Designing a minibinder against a clostridial nuclease

A phenylalanine stands on a helix of the putative pre-16S rRNA nuclease from Clostridia, offering an aromatic ring in a site that mixes hydrophobic, amide and charged side chains. This protein is our target, and its partner is a 94-residue minibinder.

The target sequence, which may be one domain of the protein, is: MDLTHGKYLGVDYGDKRTGLAECDVSGMLASGIATISEGGMRKTAVRVAKEAESRSCKKIVIGLPKNMDGTLGERAEVVRAFAALLAEETSIPIDFYDERMTTMVAYRFLGETGTYGKRRKAAVDTLSAEIILQNYIDRERAENNKTN

The starting binder is: MKTKEELVKELIEVLEEMKRIAEKVPSPLAERFAEVLEYEINKLREGEVESMDSPVFVYAINMLLHFMEKGRDTEELEKLIRRQVKLLVALENQ

Backbone model:
Amino acid sequence: MDLTHGKYLGVDYGDKRTGLAECDVSGMLASGIATISEGGMRKTAVRVAKEAESRSCKKIVIGLPKNMDGTLGERAEVVRAFAALLAEETSIPIDFYDERMTTMVAYRFLGETGTYGKRRKAAVDTLSAEIILQNYIDRERAENNKTN
Amino acid sequence: MKTKEELVKELIEVLEEMKRIAEKVPSPLAERFAEVLEYEINKLREGEVESMDSPVFVYAINMLLHFMEKGRDTEELEKLIRRQVKLLVALENQ
């Protein structure tokens, strides 16, 4: 196992709140770290770039929703615009991952149990970023095993 | 009425059932799920309690989606996920 895989930053971009997650340097497990709220898309991109650089991340993974037919809709265009601004602020590679199915199902279970309480707000706010990143690194590992 | 110790014991039972399900599925996802479950079960036995951002929850949802894609019965796994979430909420309220 290559324990120098490097840290990735997972990003769930949102108009009001952007969720962040990171993986450990071995690239095995993702965990949520914070949400950020800035006054606009560019300010959010500047802040995300600073977070990625301060954490020495080797990659930024942004959730990119696709329509059910695999095409990109209006929300994906917003995310692509965000990514373009982010690319102006950092040279860290940016990749995308479509993660809406897992997030939707996860929130359904949380809603069924009445889990949306004040004390659990922070962990739930970063859950989508965590899902995005975890599924990305697992897919990446699976693809690497095929080419090795 | 349930104590923290009783809740933890029930959570371990739920995770052990999830592990038995994962061990019957021949896929890399199921192998990872079983590994994460074993890790979490051991932490619980040592007195460490995880929050809702536990990797087990994420992997359980991914396993459920895998079952749906393959046309496997999802009822047992759905029941276990609901129990897991209820137990985690109850433990957080202790």

Computation, not measurement, supplies every structure here and every verdict on whether binding rises, falls or holds steady.

In the starting model, binder helix 3 lays Phe57, Val58, Ile61, Leu64 and Leu65 against the target, while Tyr59 and Asn62 make hydrogen bonds. Helix 4 covers target Phe109 and Thr113, and Arg32 in helix 2 forms a salt bridge with target Asp138. Each variant mutates the best binder so far, called the baseline.

Ile81 to Val reduces predicted binding. Both side chains rest against target Phe109 from helix 4, but valine is a carbon smaller and may cover the ring less well. Ile81 stays.

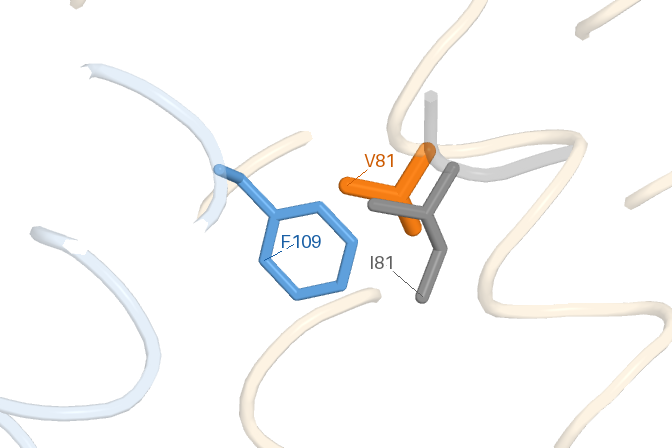
Ile81 to Val beside target Phe109, with the old side chain gray, the new one orange and the target blue. Each close-up shows one of several predicted models, with close polar atoms joined by dashes; the discussion ignores those that don't recur across predictions.

Phe57 to Tyr gives a large predicted loss and is dropped. The original ring sits among target Ala106, Leu110 and Leu127, whereas the variant cannot be placed reliably. This nonpolar patch probably offers no partner for the added hydroxyl.

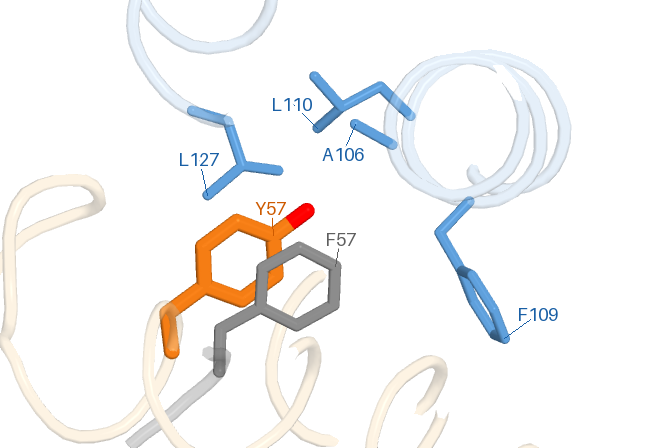
Phe57 to Tyr with target Ala106, Phe109, Leu110 and Leu127.

Met52 to Gln with Leu88 to Ile makes a poorer predicted binder. Met52 in helix 3 only grazes target Leu110, and Leu88 in helix 4 has no lasting contact. The variant's placement is uncertain, and the contacts do not explain the loss. Neither mutation is kept.

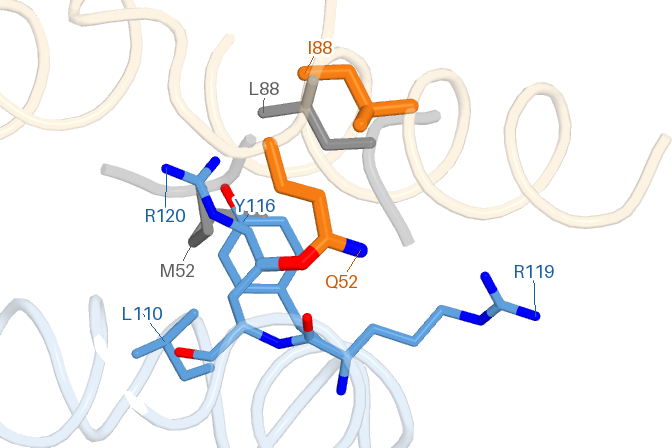
Met52 to Gln and Leu88 to Ile with target Leu110, Tyr116, Arg119 and Arg120.

With Met52 to Trp and Phe57 to Trp, computed binding goes down sharply, so the starting design remains the baseline. No dependable arrangement emerges. Tryptophan may be too bulky for the space Phe57 fills near target Leu110 and Leu127, although position 52 could also contribute.

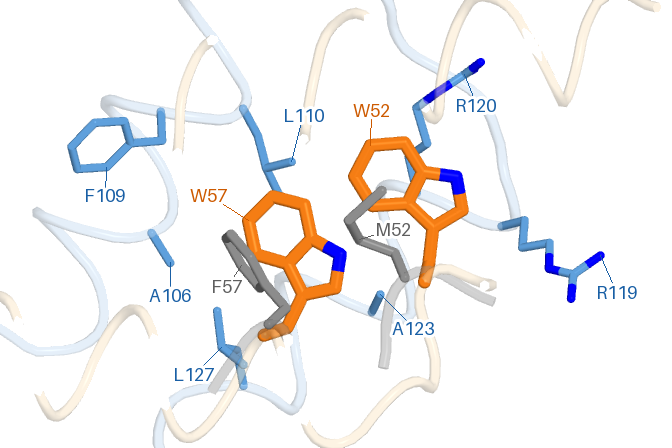
Met52 to Trp and Phe57 to Trp with target residues including Ala106, Leu110 and Leu127.

Asp53 to Asn together with His66 to Trp is expected to help greatly. Asp53 in helix 3 holds a negative charge near target Glu130. Neutral asparagine instead hydrogen-bonds to target Thr126 and the backbone of Ala123. Relief of repulsion is a plausible reason, since position 66 has no steady contact before or after, but the mutations are not tested separately. Both enter the baseline.

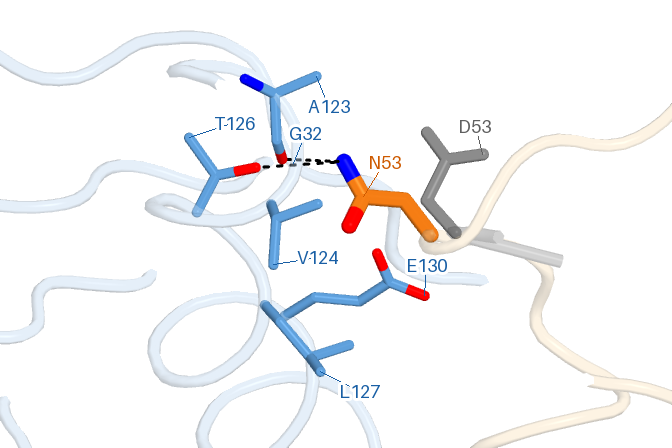
Asp53 to Asn with target residues including Ala123, Thr126 and Glu130.

Asn62 to Ser together with Glu69 to Gln is expected to hurt greatly. In helix 3, Asn62 hydrogen-bonds to target Thr102 and Asn135, while Glu69 has no regular partner. The variant has no trustworthy placement, so the contacts cannot assign the loss to either mutation. The pair is set aside.

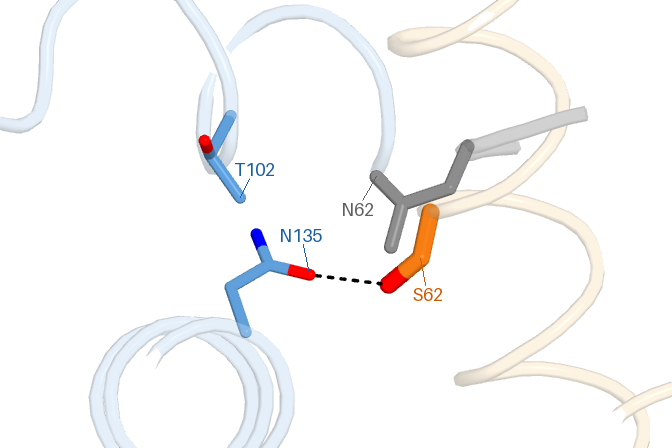
Asn62 to Ser with target Thr102 and Asn135.

Phe33 to Lys with Ile81 to Met improves predicted binding, and both are carried forward. Phe33 in helix 2 has no stable target contact, whereas lysine forms a salt bridge with target Asp138. Met81 keeps the contact with target Phe109. The binder also shifts, bringing its Pro28 against target Ala142 and Lys146, and its Leu29 against target Asp138. In exchange, binder Asn53 loses its bond to target Thr126, and binder Ile61 and Asn62 leave target Thr102. The gain could reflect either mutation or the overall fit.

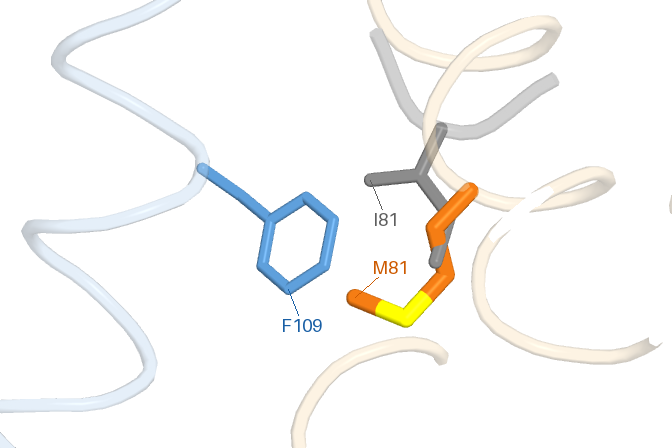
Ile81 to Met beside target Phe109.

Pro28 to Val with Arg32 to Leu makes a much poorer predicted binder and is discarded. Arg32 pairs with target Asp138 and hydrogen-bonds to the backbone of target Gly27 and Met28. Leucine can do neither, and simply leans on target Arg141 and Ala142. Binder position 28 trades target Ala142 and Lys146 for Asn145. The lost polar bonds may outweigh any relief from removing a positive charge near target Arg141, though the proline could matter too.

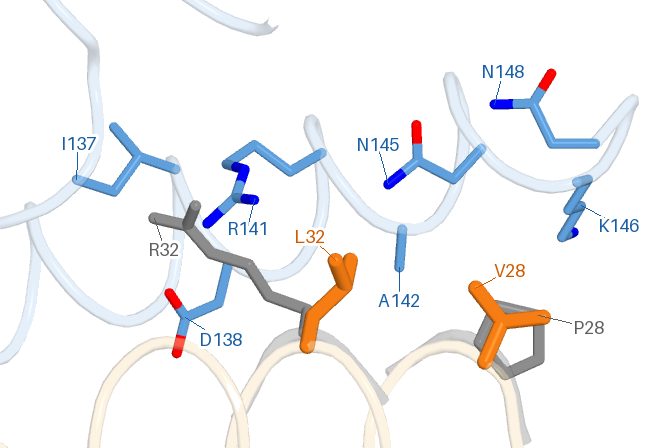
Pro28 to Val and Arg32 to Leu with target residues including Asp138, Arg141, Ala142 and Asn145.

Asn62 to Ser, now alone, gives a predicted gain and joins the baseline. Serine preserves the hydrogen bond to target Asn135. Its smaller size may let helix 3 settle, as binder Met52 now meets target Leu29 and binder Ser54 bonds to target Glu130. The earlier loss with this serine may therefore stem from Glu69 to Gln or from the different baseline.

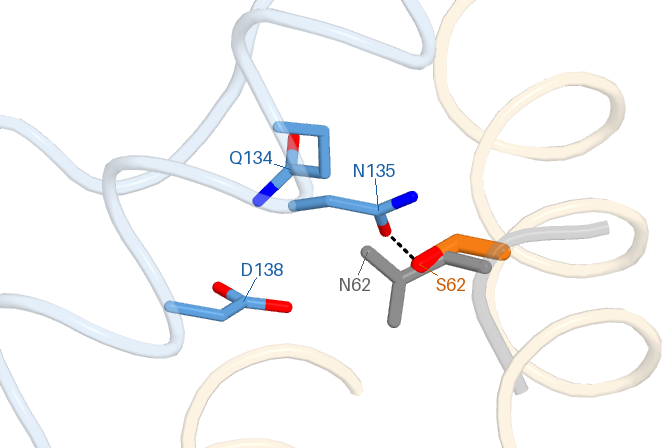
Asn62 to Ser with target Gln134, Asn135 and Asp138.

With Leu64 to Val and Leu65 to Val, computed binding goes down. Both valines touch target Val105, but position 65 no longer reaches target Thr102, and other contacts rearrange. Shorter reach or valine's weaker preference for helices could be responsible. The leucines stay.

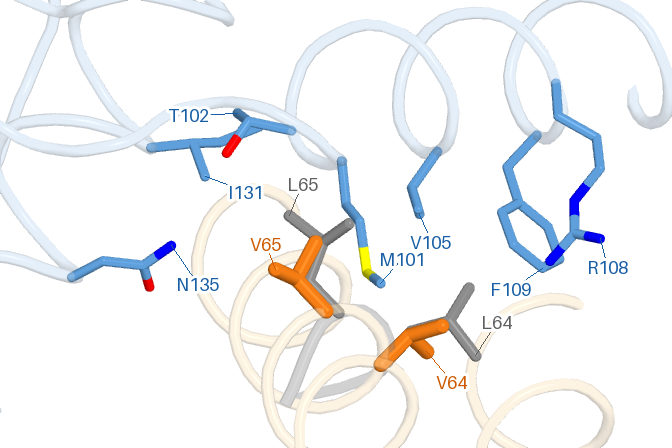
Leu64 to Val and Leu65 to Val with target residues including Thr102, Val105 and Phe109.

Ser62 to Ala is expected to hurt. Without the hydroxyl, the hydrogen bond to target Asn135 disappears, leaving only glancing contact with Asn135 and Ile131. Bonds from binder Tyr39 to target Asp24 and from binder Ser54 to target Glu130 also go. Small size alone seems insufficient here, and serine is retained.

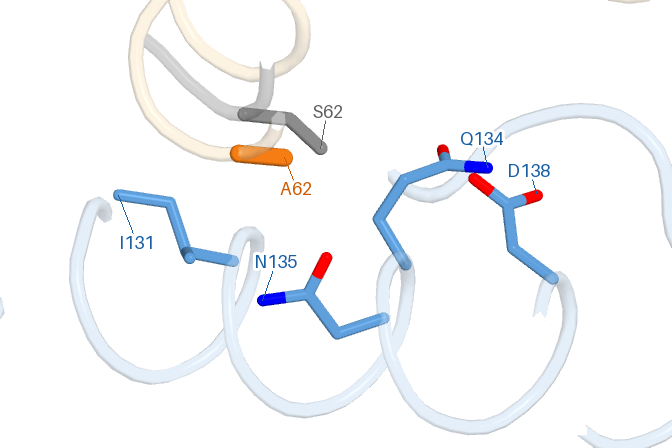
Ser62 to Ala with target Ile131, Gln134, Asn135 and Asp138.

Lys33 to Arg with Tyr59 to Phe strongly reduces predicted binding. Arginine keeps the salt bridge to target Asp138 and adds a bond to Asn135. Phenylalanine still lies against target Gln134 but loses tyrosine's packing and hydrogen bond with Asp138. The missing hydroxyl is a likely cause, though it is not isolated. Neither mutation is adopted.

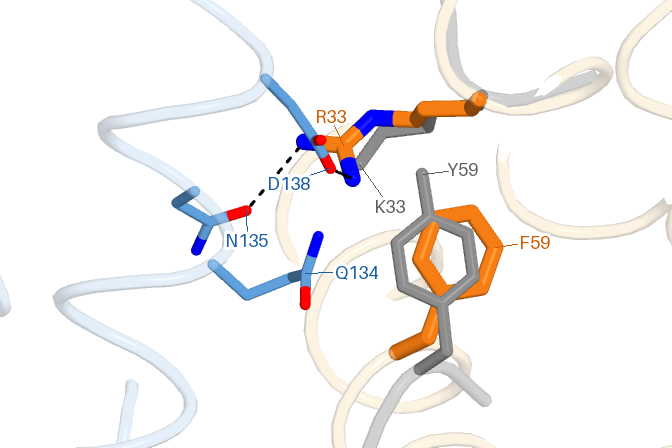
Lys33 to Arg and Tyr59 to Phe with target Gln134, Asn135 and Asp138.

Lys33 to Tyr with Tyr59 to Gln brings a large predicted loss, leaving the baseline as it is. Tyr33 touches target Asp138 without pairing charges, while Gln59 bonds to Asp138 but gives up the ring's packing on Gln134 and Asp138. This patch appears to favor charge pairing, hydrogen bonding and packing together.

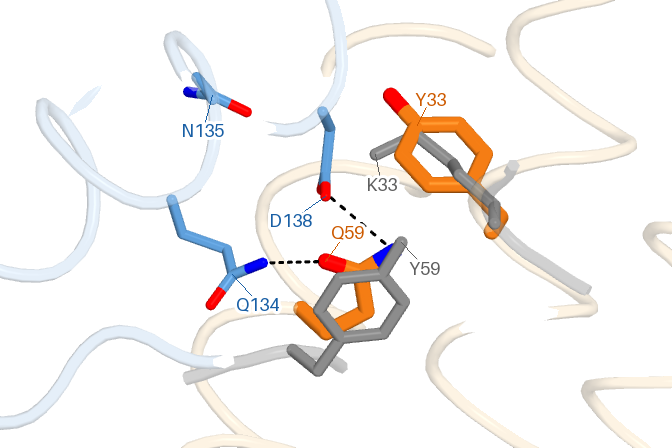
Lys33 to Tyr and Tyr59 to Gln with target Gln134, Asn135 and Asp138.

After Ile61 to Ser and Glu69 to Asp, computed binding falls steeply. Ile61 fits against target Leu127 and Ile131, whereas small, polar serine reaches only Ile131. Glu69 by now has a salt bridge to target Arg139, which the shorter aspartate loses, merely brushing target Arg100. Either loss could matter, and both mutations are dropped.

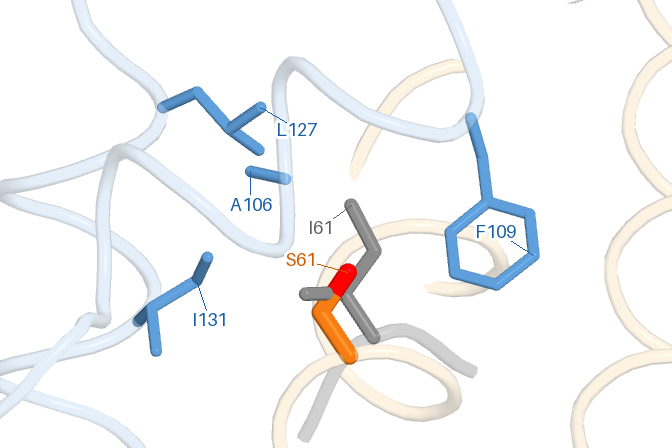
Ile61 to Ser with target Ala106, Phe109, Leu127 and Ile131.

Leu29 to Ile, in binder helix 2, yields a poorer predicted binder. Leucine spans target Asp138, Arg139 and Ala142, while its isomer keeps only Ala142. Branching closer to the backbone probably suits this surface less well, and leucine remains.

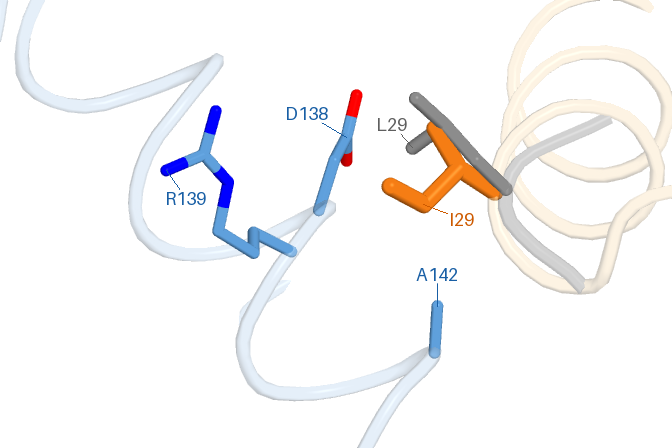
Binder Leu29 to Ile with target Asp138, Arg139 and Ala142.

Met81 to Ile with Val85 to Ile leaves predicted binding essentially unchanged. Both helix 4 positions still contact target Phe109, and position 85 keeps target Thr113 while exchanging Tyr116 for Thr115. The packing may be about equivalent, or opposing effects may cancel. The baseline is retained.

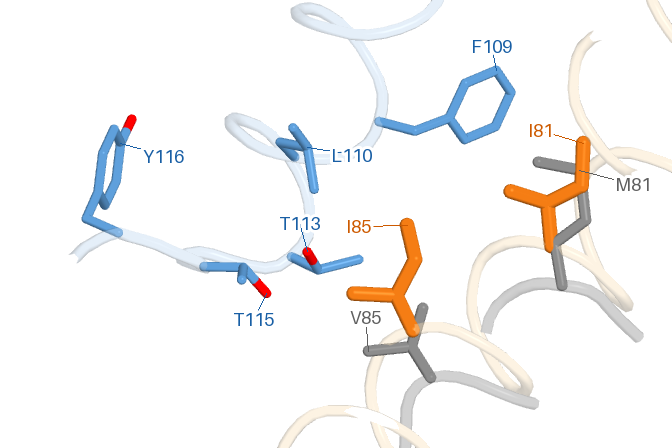
Met81 to Ile and Val85 to Ile with target residues including Phe109, Thr113, Thr115 and Tyr116.

The best design overall carries Phe33 to Lys, Asp53 to Asn, Asn62 to Ser, His66 to Trp and Ile81 to Met. It is a far better predicted binder than the start, and its interface is modelled with confidence.

Its sequence is: MKTKEELVKELIEVLEEMKRIAEKVPSPLAERKAEVLEYEINKLREGEVESMNSPVFVYAISMLLWFMEKGRDTEELEKLMRRQVKLLVALENQ

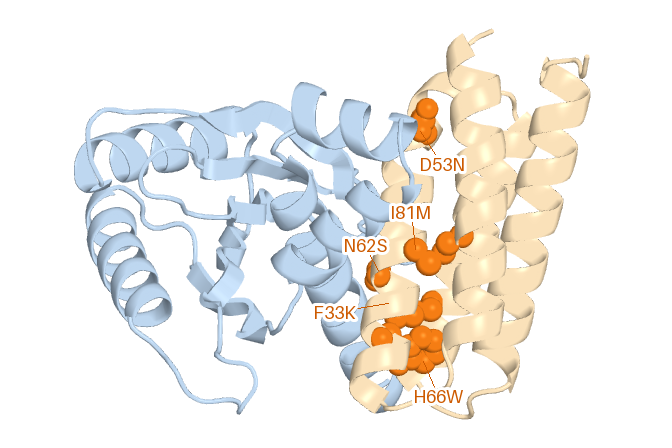
The final complex, with the target pale blue, the binder pale orange and side chains that differ from the start as orange spheres.

Against this target, the predictions favor a hydrophobic center with well-matched polar groups beside it. Binder Phe57 and Ile61 together cover target Phe109, Leu110, Tyr116, Leu127 and Ile131, with binder Leu65 reaching target Thr102 and Val105. Methionine or isoleucine at binder position 81 and an aliphatic residue at 85 suit target Phe109. Around target Asp138, the favored binder set is Arg32, Lys33 and Tyr59, supported by Leu29. Position 62 does best with a small hydrogen-bonding side chain facing target Asn135, and glutamate at 69 has the reach for target Arg139.

The predictions argue against tyrosine at binder position 57, alanine at 62, valine at 81 and isoleucine at 29. With less certainty, because the evidence comes from paired mutations, they also disfavor a negative charge at 53 near target Glu130, extra bulk at 57, shorter side chains at 61, 65 or 69, and any loss of the polar bonds to target Asp138.